Editing a minibinder against ribosomal protein L11 methyltransferase

The target is ribosomal protein L11 methyltransferase: MQQYIECKFVIEPLQPWSEILMAELITIGFDSFTEEQDGILGYIPVSLFDEKKFDELVAFNSYEVKISYSFAEMPNINWNEEWEKNFDPIYVEDKVLIRAEFHEANPNLHEIIIQPKMSFGTGHHPTTHLMIQQMLEMDFKGKTVLDMGCGTSVLAIFAKQKGADRVVAIDIDEWSVENSKENAVRNQVELEIAQGTADNLGKDTFDIILANINRNILISDIPTYAQVLHKGGYLLLSGLCFFDVEDIMKVCQENNLELIGKQQREEWMSLLLMKKEE

The starting binder, our first template, is: MKRIIFYTGGRLLDATPALKRVDRLIDAGHKVTPEEAADFLKDEFPDVHFSPDFMNRIRYIFAEYLKSR

Predicted complex (target, then binder):
């Protein structure tokens, strides 16, 4: 884990000098910036930080601007520990419990045990709740299922536990693929887990496609999902907010997908679609 | 609104669209975590590689943004 310096620059006059300074700071290794009312914050690896390099910048040598600065090392935050502190069990319909190993077991519920890592679909997010809630109403027995953007594979695991014959779980992030493999073993299910995108789907077709991924990826990938979905098959989406529904539905309608249901939890939405027989 | 910029792979990543989604949710009474805010950024730049170290900086900066709200 690389350590960073946070520099605070006070700039008078702010315009145009905040942008000039930012551009120059990039050339000496700063890689992140936050604008402030009276200047900017800049971030640079400790290994690249050298105050003497400021003397070479136009902004520090111009009589048209006054710049003062201070700096400190950024705290080294263990984001896995912060995530664990905020990971609460998810109870869906008094039937399913999504938990970590360190949470209290409840043998009266159907459990899905997820190792806490920073990945989308950990069970904390309202979209995971929405997806599991809808999946309780669906028939997975004997089905071939795809989980796109699988994250922890919580959805893929549940589909397999509900009797799916074949479950394919795909994520672009190698960390998610590794976590999925661990979680599949943890829940004693077999999944076909791969690193990839929608482009990697080949000629396989699916009875059910699950996609709990971000809006822009959904819009890009829905045409591909429609191509690999059996006629009369289902596409269950989440990862979108209520203000994204119109744009998502436009793409779905253009690809012969009919809206069967939608649910909302807080600002988050799930959409259940069926591929028309035509 | 605070503007936040990242520079990686020779490319500037402007966080404004992601932060507008964050602000819309907060204005509607919802809580947003640094992880969720970072996911909005990834959605805006699906072709960029987000290493674990880069994600840690993003989360830190977004955590500070969220405290200011």
């Amino acid at each position: 884990m690389q350590q960073y310096i946070e520099c605070k620059f006070v700039i008078e006059p702010l315009q145009p000098w905040s942008e000039i300074l930012m551009a120059e700071l990039i050339t000496i290794g700063f890689d992140s910036f936050t604008e402030e009312q009276d200047g900017i914050l800049g971030y640079i690896p400790v290994s690249l930080f050298d105050e003497k390099k400021f003397d070479e910048l136009v902004a520090f040598n111009s009589y048209e601007v006054k710049i003062s600065y201070s700096f400190a090392e950024m705290p080294n935050i263990n984001w896995n520990e912060e995530w664990e502190k905020n990971f609460d069990p998810i109870y869906v319909e008094d039937k399913v419990l999504i938990r970590a190993e360190f949470h209290e077991a409840n043998p009266n519920l159907h459990e899905i045990i997820i190792q806490p890592k920073m990945s989308f679909g950990t069970g904390h997010h309202p979209t995971t709740h929405l997806m599991i809630q809808q999946m309780l109403e669906m028939d997975f027995k004997g089905k071939t299922v795809l989980d796109m953007g699988c994250g922890t594979s919580v959805l893929a695991i549940f589909a397999k536990q509900k009797g799916a014959d074949r479950v394919v779980a795909i994520d672009i992030d190698e960390w998610s693929v590794e976590n999925s493999k661990e979680n599949a073993v943890r829940n004693q299910v077999e999944l076909e887990i791969a690193q990839g995108t929608a482009d990697n789907l080949g000629k396989d077709t699916f009875d059910i496609i699950l996609a709990n991924i971000n809006r822009n990826i959904l819009i890009s990938d829905i045409p591909t999902y429609a191509q690999v979905l059996h006629k009369g098959g289902y596409l269950l989406l989440s990862g979108l907010c209520f203000f994204d529904v119109e744009d998502i539905m436009k793409v779905c309608q253009e690809n012969n997908l009919e809206l069967i249901g939608k649910q909302q939890r807080e600002e988050w939405m799930s959409l259940l679609l069926m591929k028309k027989e035509e | 609104m605070k503007r936040i910029i990242f520079y990686t792979g020779g490319r500037l990543l402007d966080a404004t669209p992601a932060l507008k989604r964050v602000d819309r949710l907060i204005d509607a009474g919802h809580k947003v975590t640094p992880e969720e805010a970072a996911d909005f950024l990834k959605d805006e730049f699906p072709d960029v590689h987000f290493s674990p170290d880069f994600m840690n900086r993003i989360r830190y900066i977004f955590a500070e943004y969220l405290k200011s709200r």

Every structure and effect described here is a prediction, and none rests on measured binding.

After D43N and S51T, how well does the binder bind? Probably about as well as before. In the binder's second helix, D43 touches target N214 and N216 and hydrogen bonds to the N216 backbone. Asparagine, similar in size but uncharged, keeps only the N214 contact. Loop residue S51 just grazes target W175, and threonine finds no lasting partner. These losses seem tolerable, and the template is unchanged.

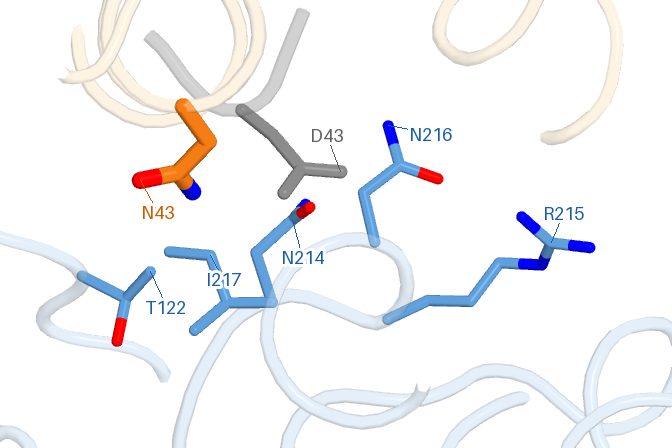
D43N near target N214, N216 and I217, with the old side chain in gray, the new one in orange and target residues in blue. Each close-up shows one of several predicted models, with close polar atoms joined by dashes; a bond that most other predictions lack is treated as absent in the text.

Does Y7E make the association less stable? Yes, it is predicted to. Y7, on the binder's first strand, lies against target I26 and D31 and shares a backbone hydrogen bond with D31. Glutamate keeps all of this, so the contacts alone don't explain the decline. Plausibly, a negative charge sits poorly between a greasy isoleucine and an acidic aspartate. Tyrosine stays.

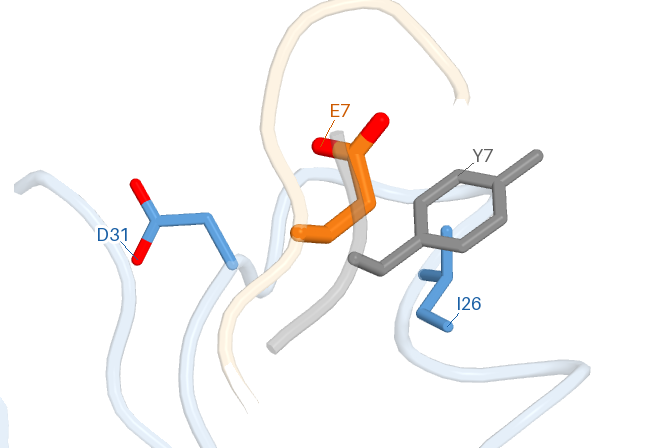
Y7E beside target I26 and D31.

Would a design with E35R and K42Y outcompete the template? Plausibly not; they look evenly matched. Both edits are in the second helix. Binder E35 brushes target W79, whereas arginine rests against W83. K42 has a salt bridge to target D173 that tyrosine cannot replace. The binder also shifts, gaining contact with target M1, Q2 and N80 while its F40 leaves W268. Gains and losses may cancel, and neither edit is kept.

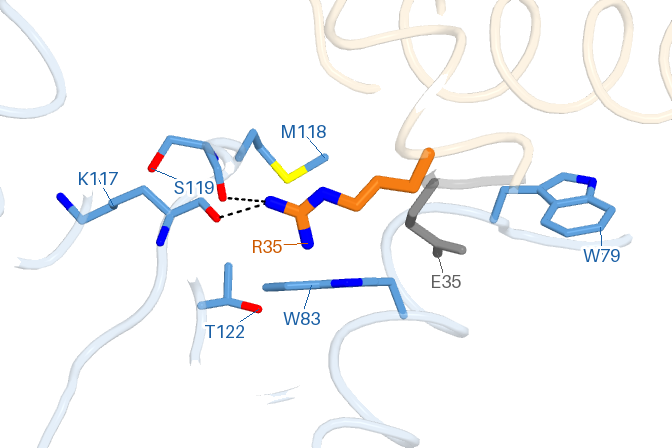
E35R near target W79, W83 and M118.

Does L25I give a binder at least as good as the template? Yes, and it is predicted to surpass it. Leucine and isoleucine at this first-helix position touch the same target residues, C241, F243 and E267. Nearby, binder R21 now meets target F243 and binder A28 meets F242. Isoleucine branches closer to the backbone, which may settle the helix more snugly against these aromatic rings. This design becomes the template.

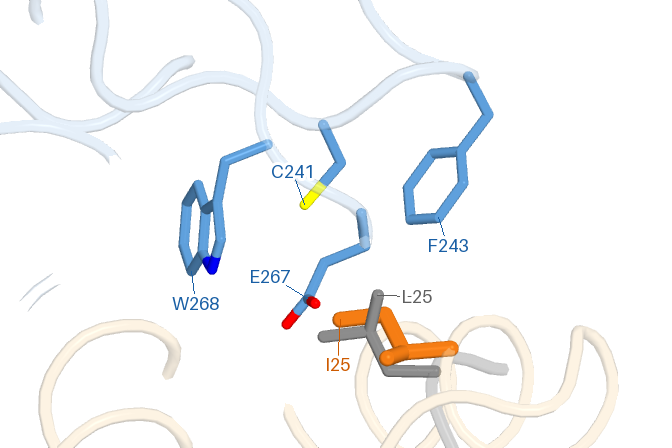
L25I among target C241, F243, E267 and W268.

Would R57I be worth keeping for binding? Yes, predicted binding improves. In the template, this third-helix arginine touches only target Y4. Isoleucine holds on to Y4 and adds Y43 and M74, while binder D53 picks up target M1 and Q2. A patch of tyrosines and methionine probably suits a compact hydrophobic side chain better than a long charged one. R57I joins L25I in the template.

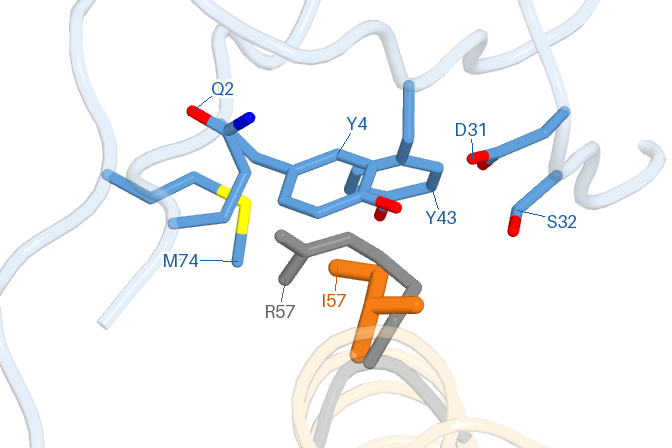
R57I with target Y4, Y43 and M74.

How well does the binder do after D39Y? Probably about as well as before. D39, in the second helix, makes a backbone hydrogen bond to target N214. Tyrosine preserves it, adds hydrogen bonds to I213, N214 and G239, and leans against W268. Elsewhere, binder I25 loses target C241 and binder D43 loses its bond to I217. A busier site need not mean a better interface, and D39 stays.

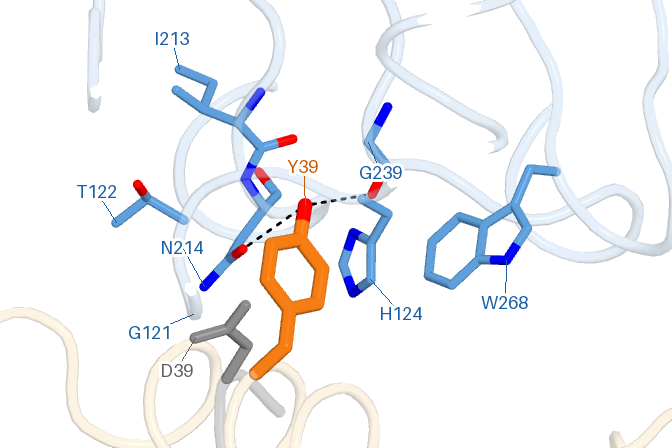
D39Y near target I213, N214, G239 and W268.

Do R21M and A28V make the association less stable? No, computed stability is about the same. On the first helix, R21 touches target F243 and forms a salt bridge with D244, but also sits near the positive R215. A28 touches target F242. Neither replacement makes a lasting contact. Relief from charge repulsion, along with a salt bridge from binder K42 to target D173, may offset the losses. Neither edit is carried forward.

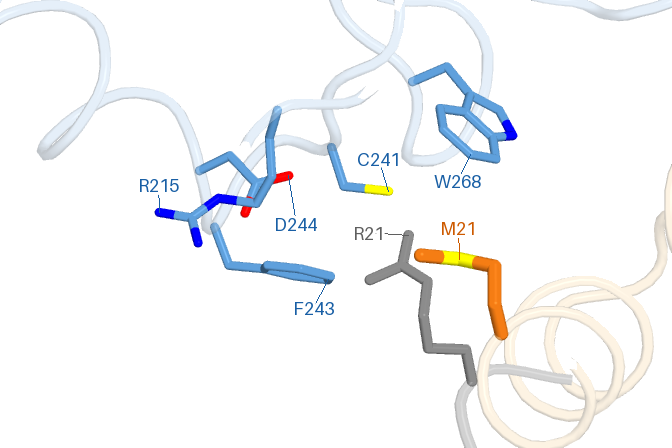
R21M near target R215, F243 and D244.

Would the D43P design outcompete the template? No, plausibly it would lose. Here binder D43 hydrogen bonds to the backbones of target N216 and I217, and its own backbone bonds to N216. Proline touches N214 and I217 but makes none of those bonds. Since asparagine was tolerated earlier despite lost bonding, proline's missing backbone NH and its tendency to distort helices may be the greater problem. Aspartate stays.

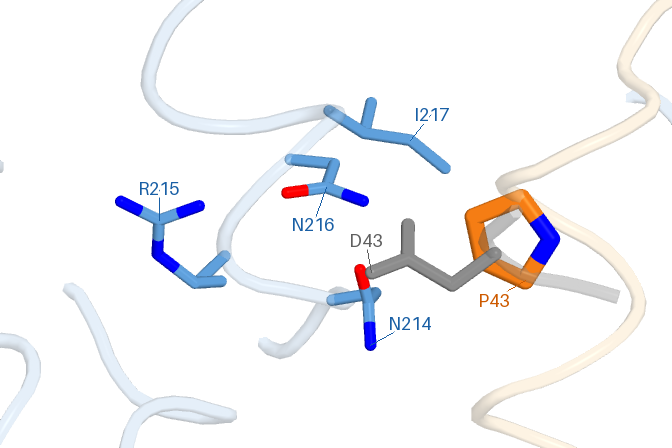
D43P beside target N214, N216 and I217.

Does D53S at least measure up to the template? Yes, it is predicted to match it. In the third helix, D53 touches target M1 and Q2 and hydrogen bonds to the Q2 backbone. The shorter serine merely touches Q2. These contacts at the tip of the target chain seem to contribute little, and the template stands.

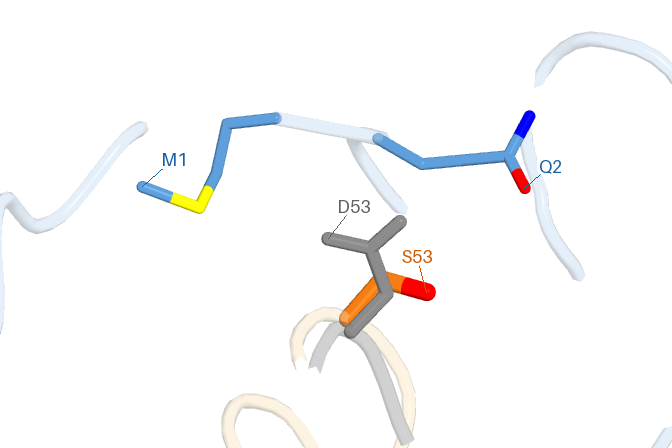
D53S next to target M1 and Q2.

If I4L were adopted, would it be worth keeping? No, predicted binding declines. Either side chain at this first-strand position only skims target F33 and T34, and binder I5 even gains contact with F33, so the contacts offer no explanation. Isoleucine generally favors strands more than leucine does, and may help hold this one in shape for pairing with the target. I4 remains.

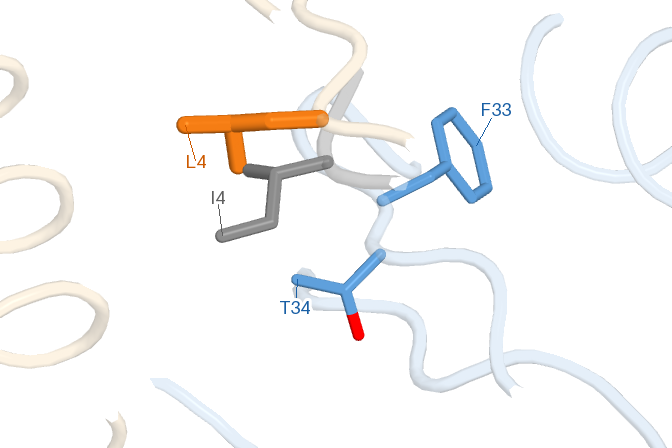
I4L alongside target F33 and T34.

After R21L and I57V, how well does the binder bind? Probably much as it did. Leucine gives up R21's contacts with target F243 and D244, escapes R215 and touches W175 instead. The binder shifts, and its I25 comes away from target C241, F243 and E267. Valine still reaches target Y4, Y43 and M74, suggesting that this patch accepts a smaller hydrophobic residue, although the paired edits blur the reading. Neither is kept.

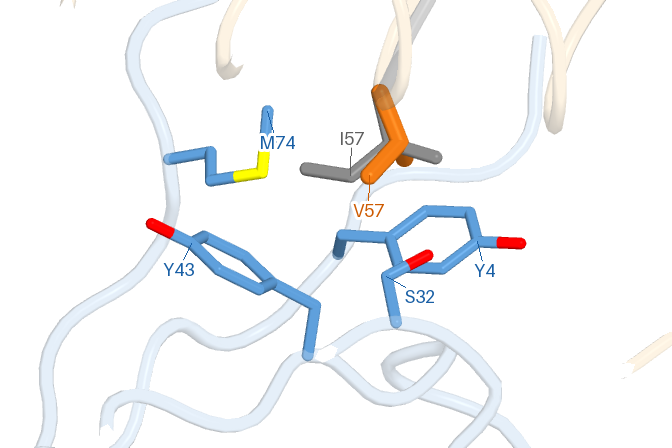
I57V with target Y4, Y43 and M74, the old binder laid onto the new pose.

Do E44D and N56K make the association less stable? Yes, according to the prediction. In the second helix, aspartate preserves E44's hydrogen bond to target N216. In the third, lysine keeps N56's contact with target W79 and adds M1. However, binder D43 loses contact with N216, and binder D39 loses its backbone bond to N214. The shorter acid may pull this region out of place, but neither edit can be singled out. Both are dropped.

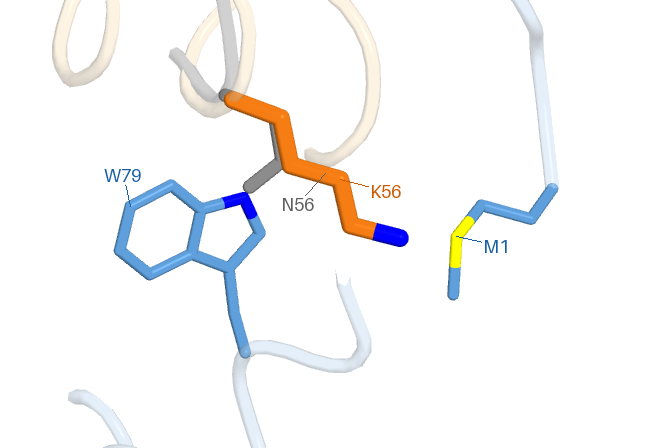
N56K near target M1 and W79.

Would a design with H30Y and R59F outcompete the template? Yes, plausibly it would. H30, in the loop after the first helix, touches target E266 and E267, and the larger tyrosine also reaches F242. In the third helix, phenylalanine meets target W79 and M118 just as R59 does, but offers these hydrophobic partners an uncharged ring. Binder N56 also gains a hydrogen bond to the W79 backbone. Either edit or both could be responsible, and both enter the template.

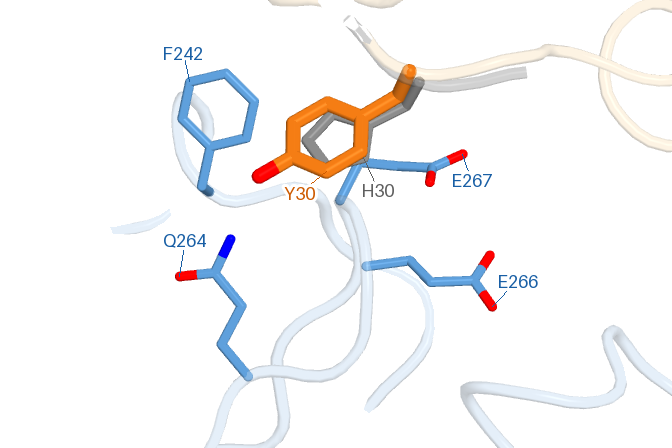
H30Y near target F242, E266 and E267.

Is a design with D43P and D53S at least as good as the template? No, it is expected to fall short. Proline loses the hydrogen bonds to target N216 and I217 and touches only N214. Serine lets go of target M1 but keeps the bond to Q2. Tried separately, D43P lowered predicted binding and D53S left it about level, so proline is the likelier cause. The template stands.

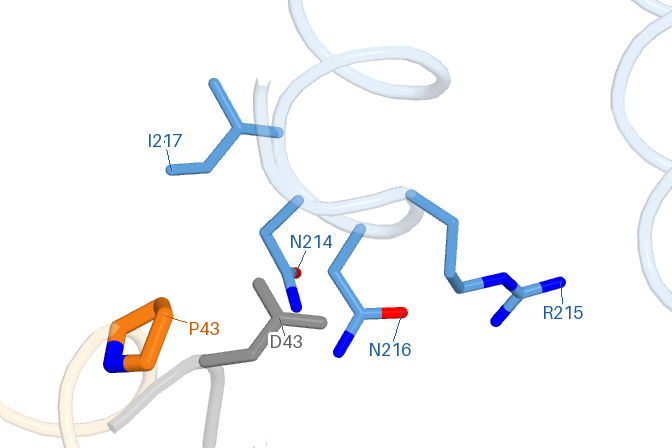
D43P near target N214, N216 and I217.

Would Y30F and D43E be worth keeping for binding? No, predicted binding declines. Phenylalanine lacks tyrosine's hydroxyl but retains target F242, E266 and E267. Glutamate keeps D43's charge yet touches only target N214, with no hydrogen bonds to N216 or I217. Binder F59 also loses target M118. The longer acid may fit this loop poorly, though the loss of the hydroxyl could matter too. Neither edit is kept.

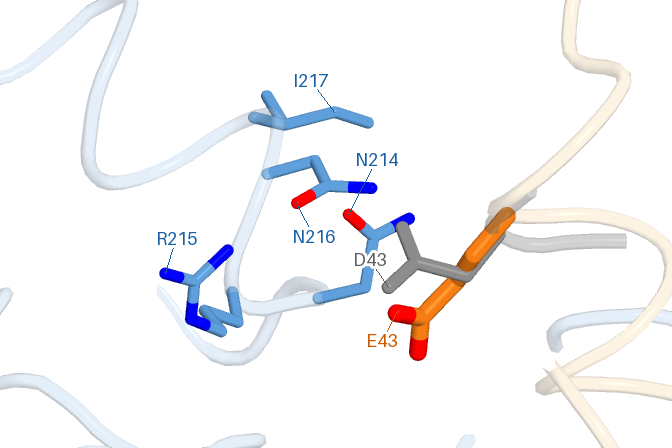
D43E near target N214, N216 and I217.

The best design overall carries L25I, H30Y, R57I and R59F. It has a confidently modelled interface and is predicted to bind far better than the starting binder.

Its sequence is: MKRIIFYTGGRLLDATPALKRVDRIIDAGYKVTPEEAADFLKDEFPDVHFSPDFMNIIFYIFAEYLKSR

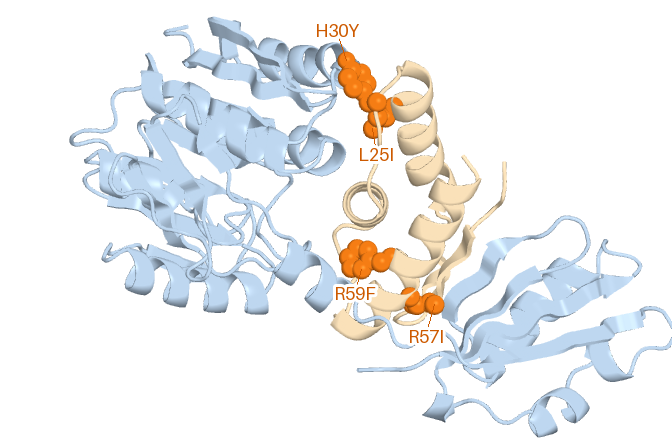
The final complex, with the target in pale blue, the binder in pale orange and the side chains that differ from the start as orange spheres.

For this target, the predictions favor hydrophobic side chains where the binder meets aromatic patches. The clearest cases are isoleucine at binder position 25, against target C241 and F243, and a compact branched residue at 57, against target Y4, Y43 and M74. Tyrosine at 30 and phenylalanine at 59, facing target F242 and W79 respectively, are favored as a pair.

They also favor preserving the binder's strand, where R3, I5 and Y7 make backbone hydrogen bonds to target E35, F33 and D31. Keep isoleucine at 4 rather than leucine, and tyrosine at 7 rather than glutamate. Binder position 43 appears to want a short polar residue, such as aspartate, beside the target's N214 to I217 stretch. Avoid proline there, and be wary of glutamate, as well as the combination of E44D and N56K. Binder positions 21, 39 and 53 look more forgiving, with neither added nor lost contacts there bringing a clear change in predicted binding.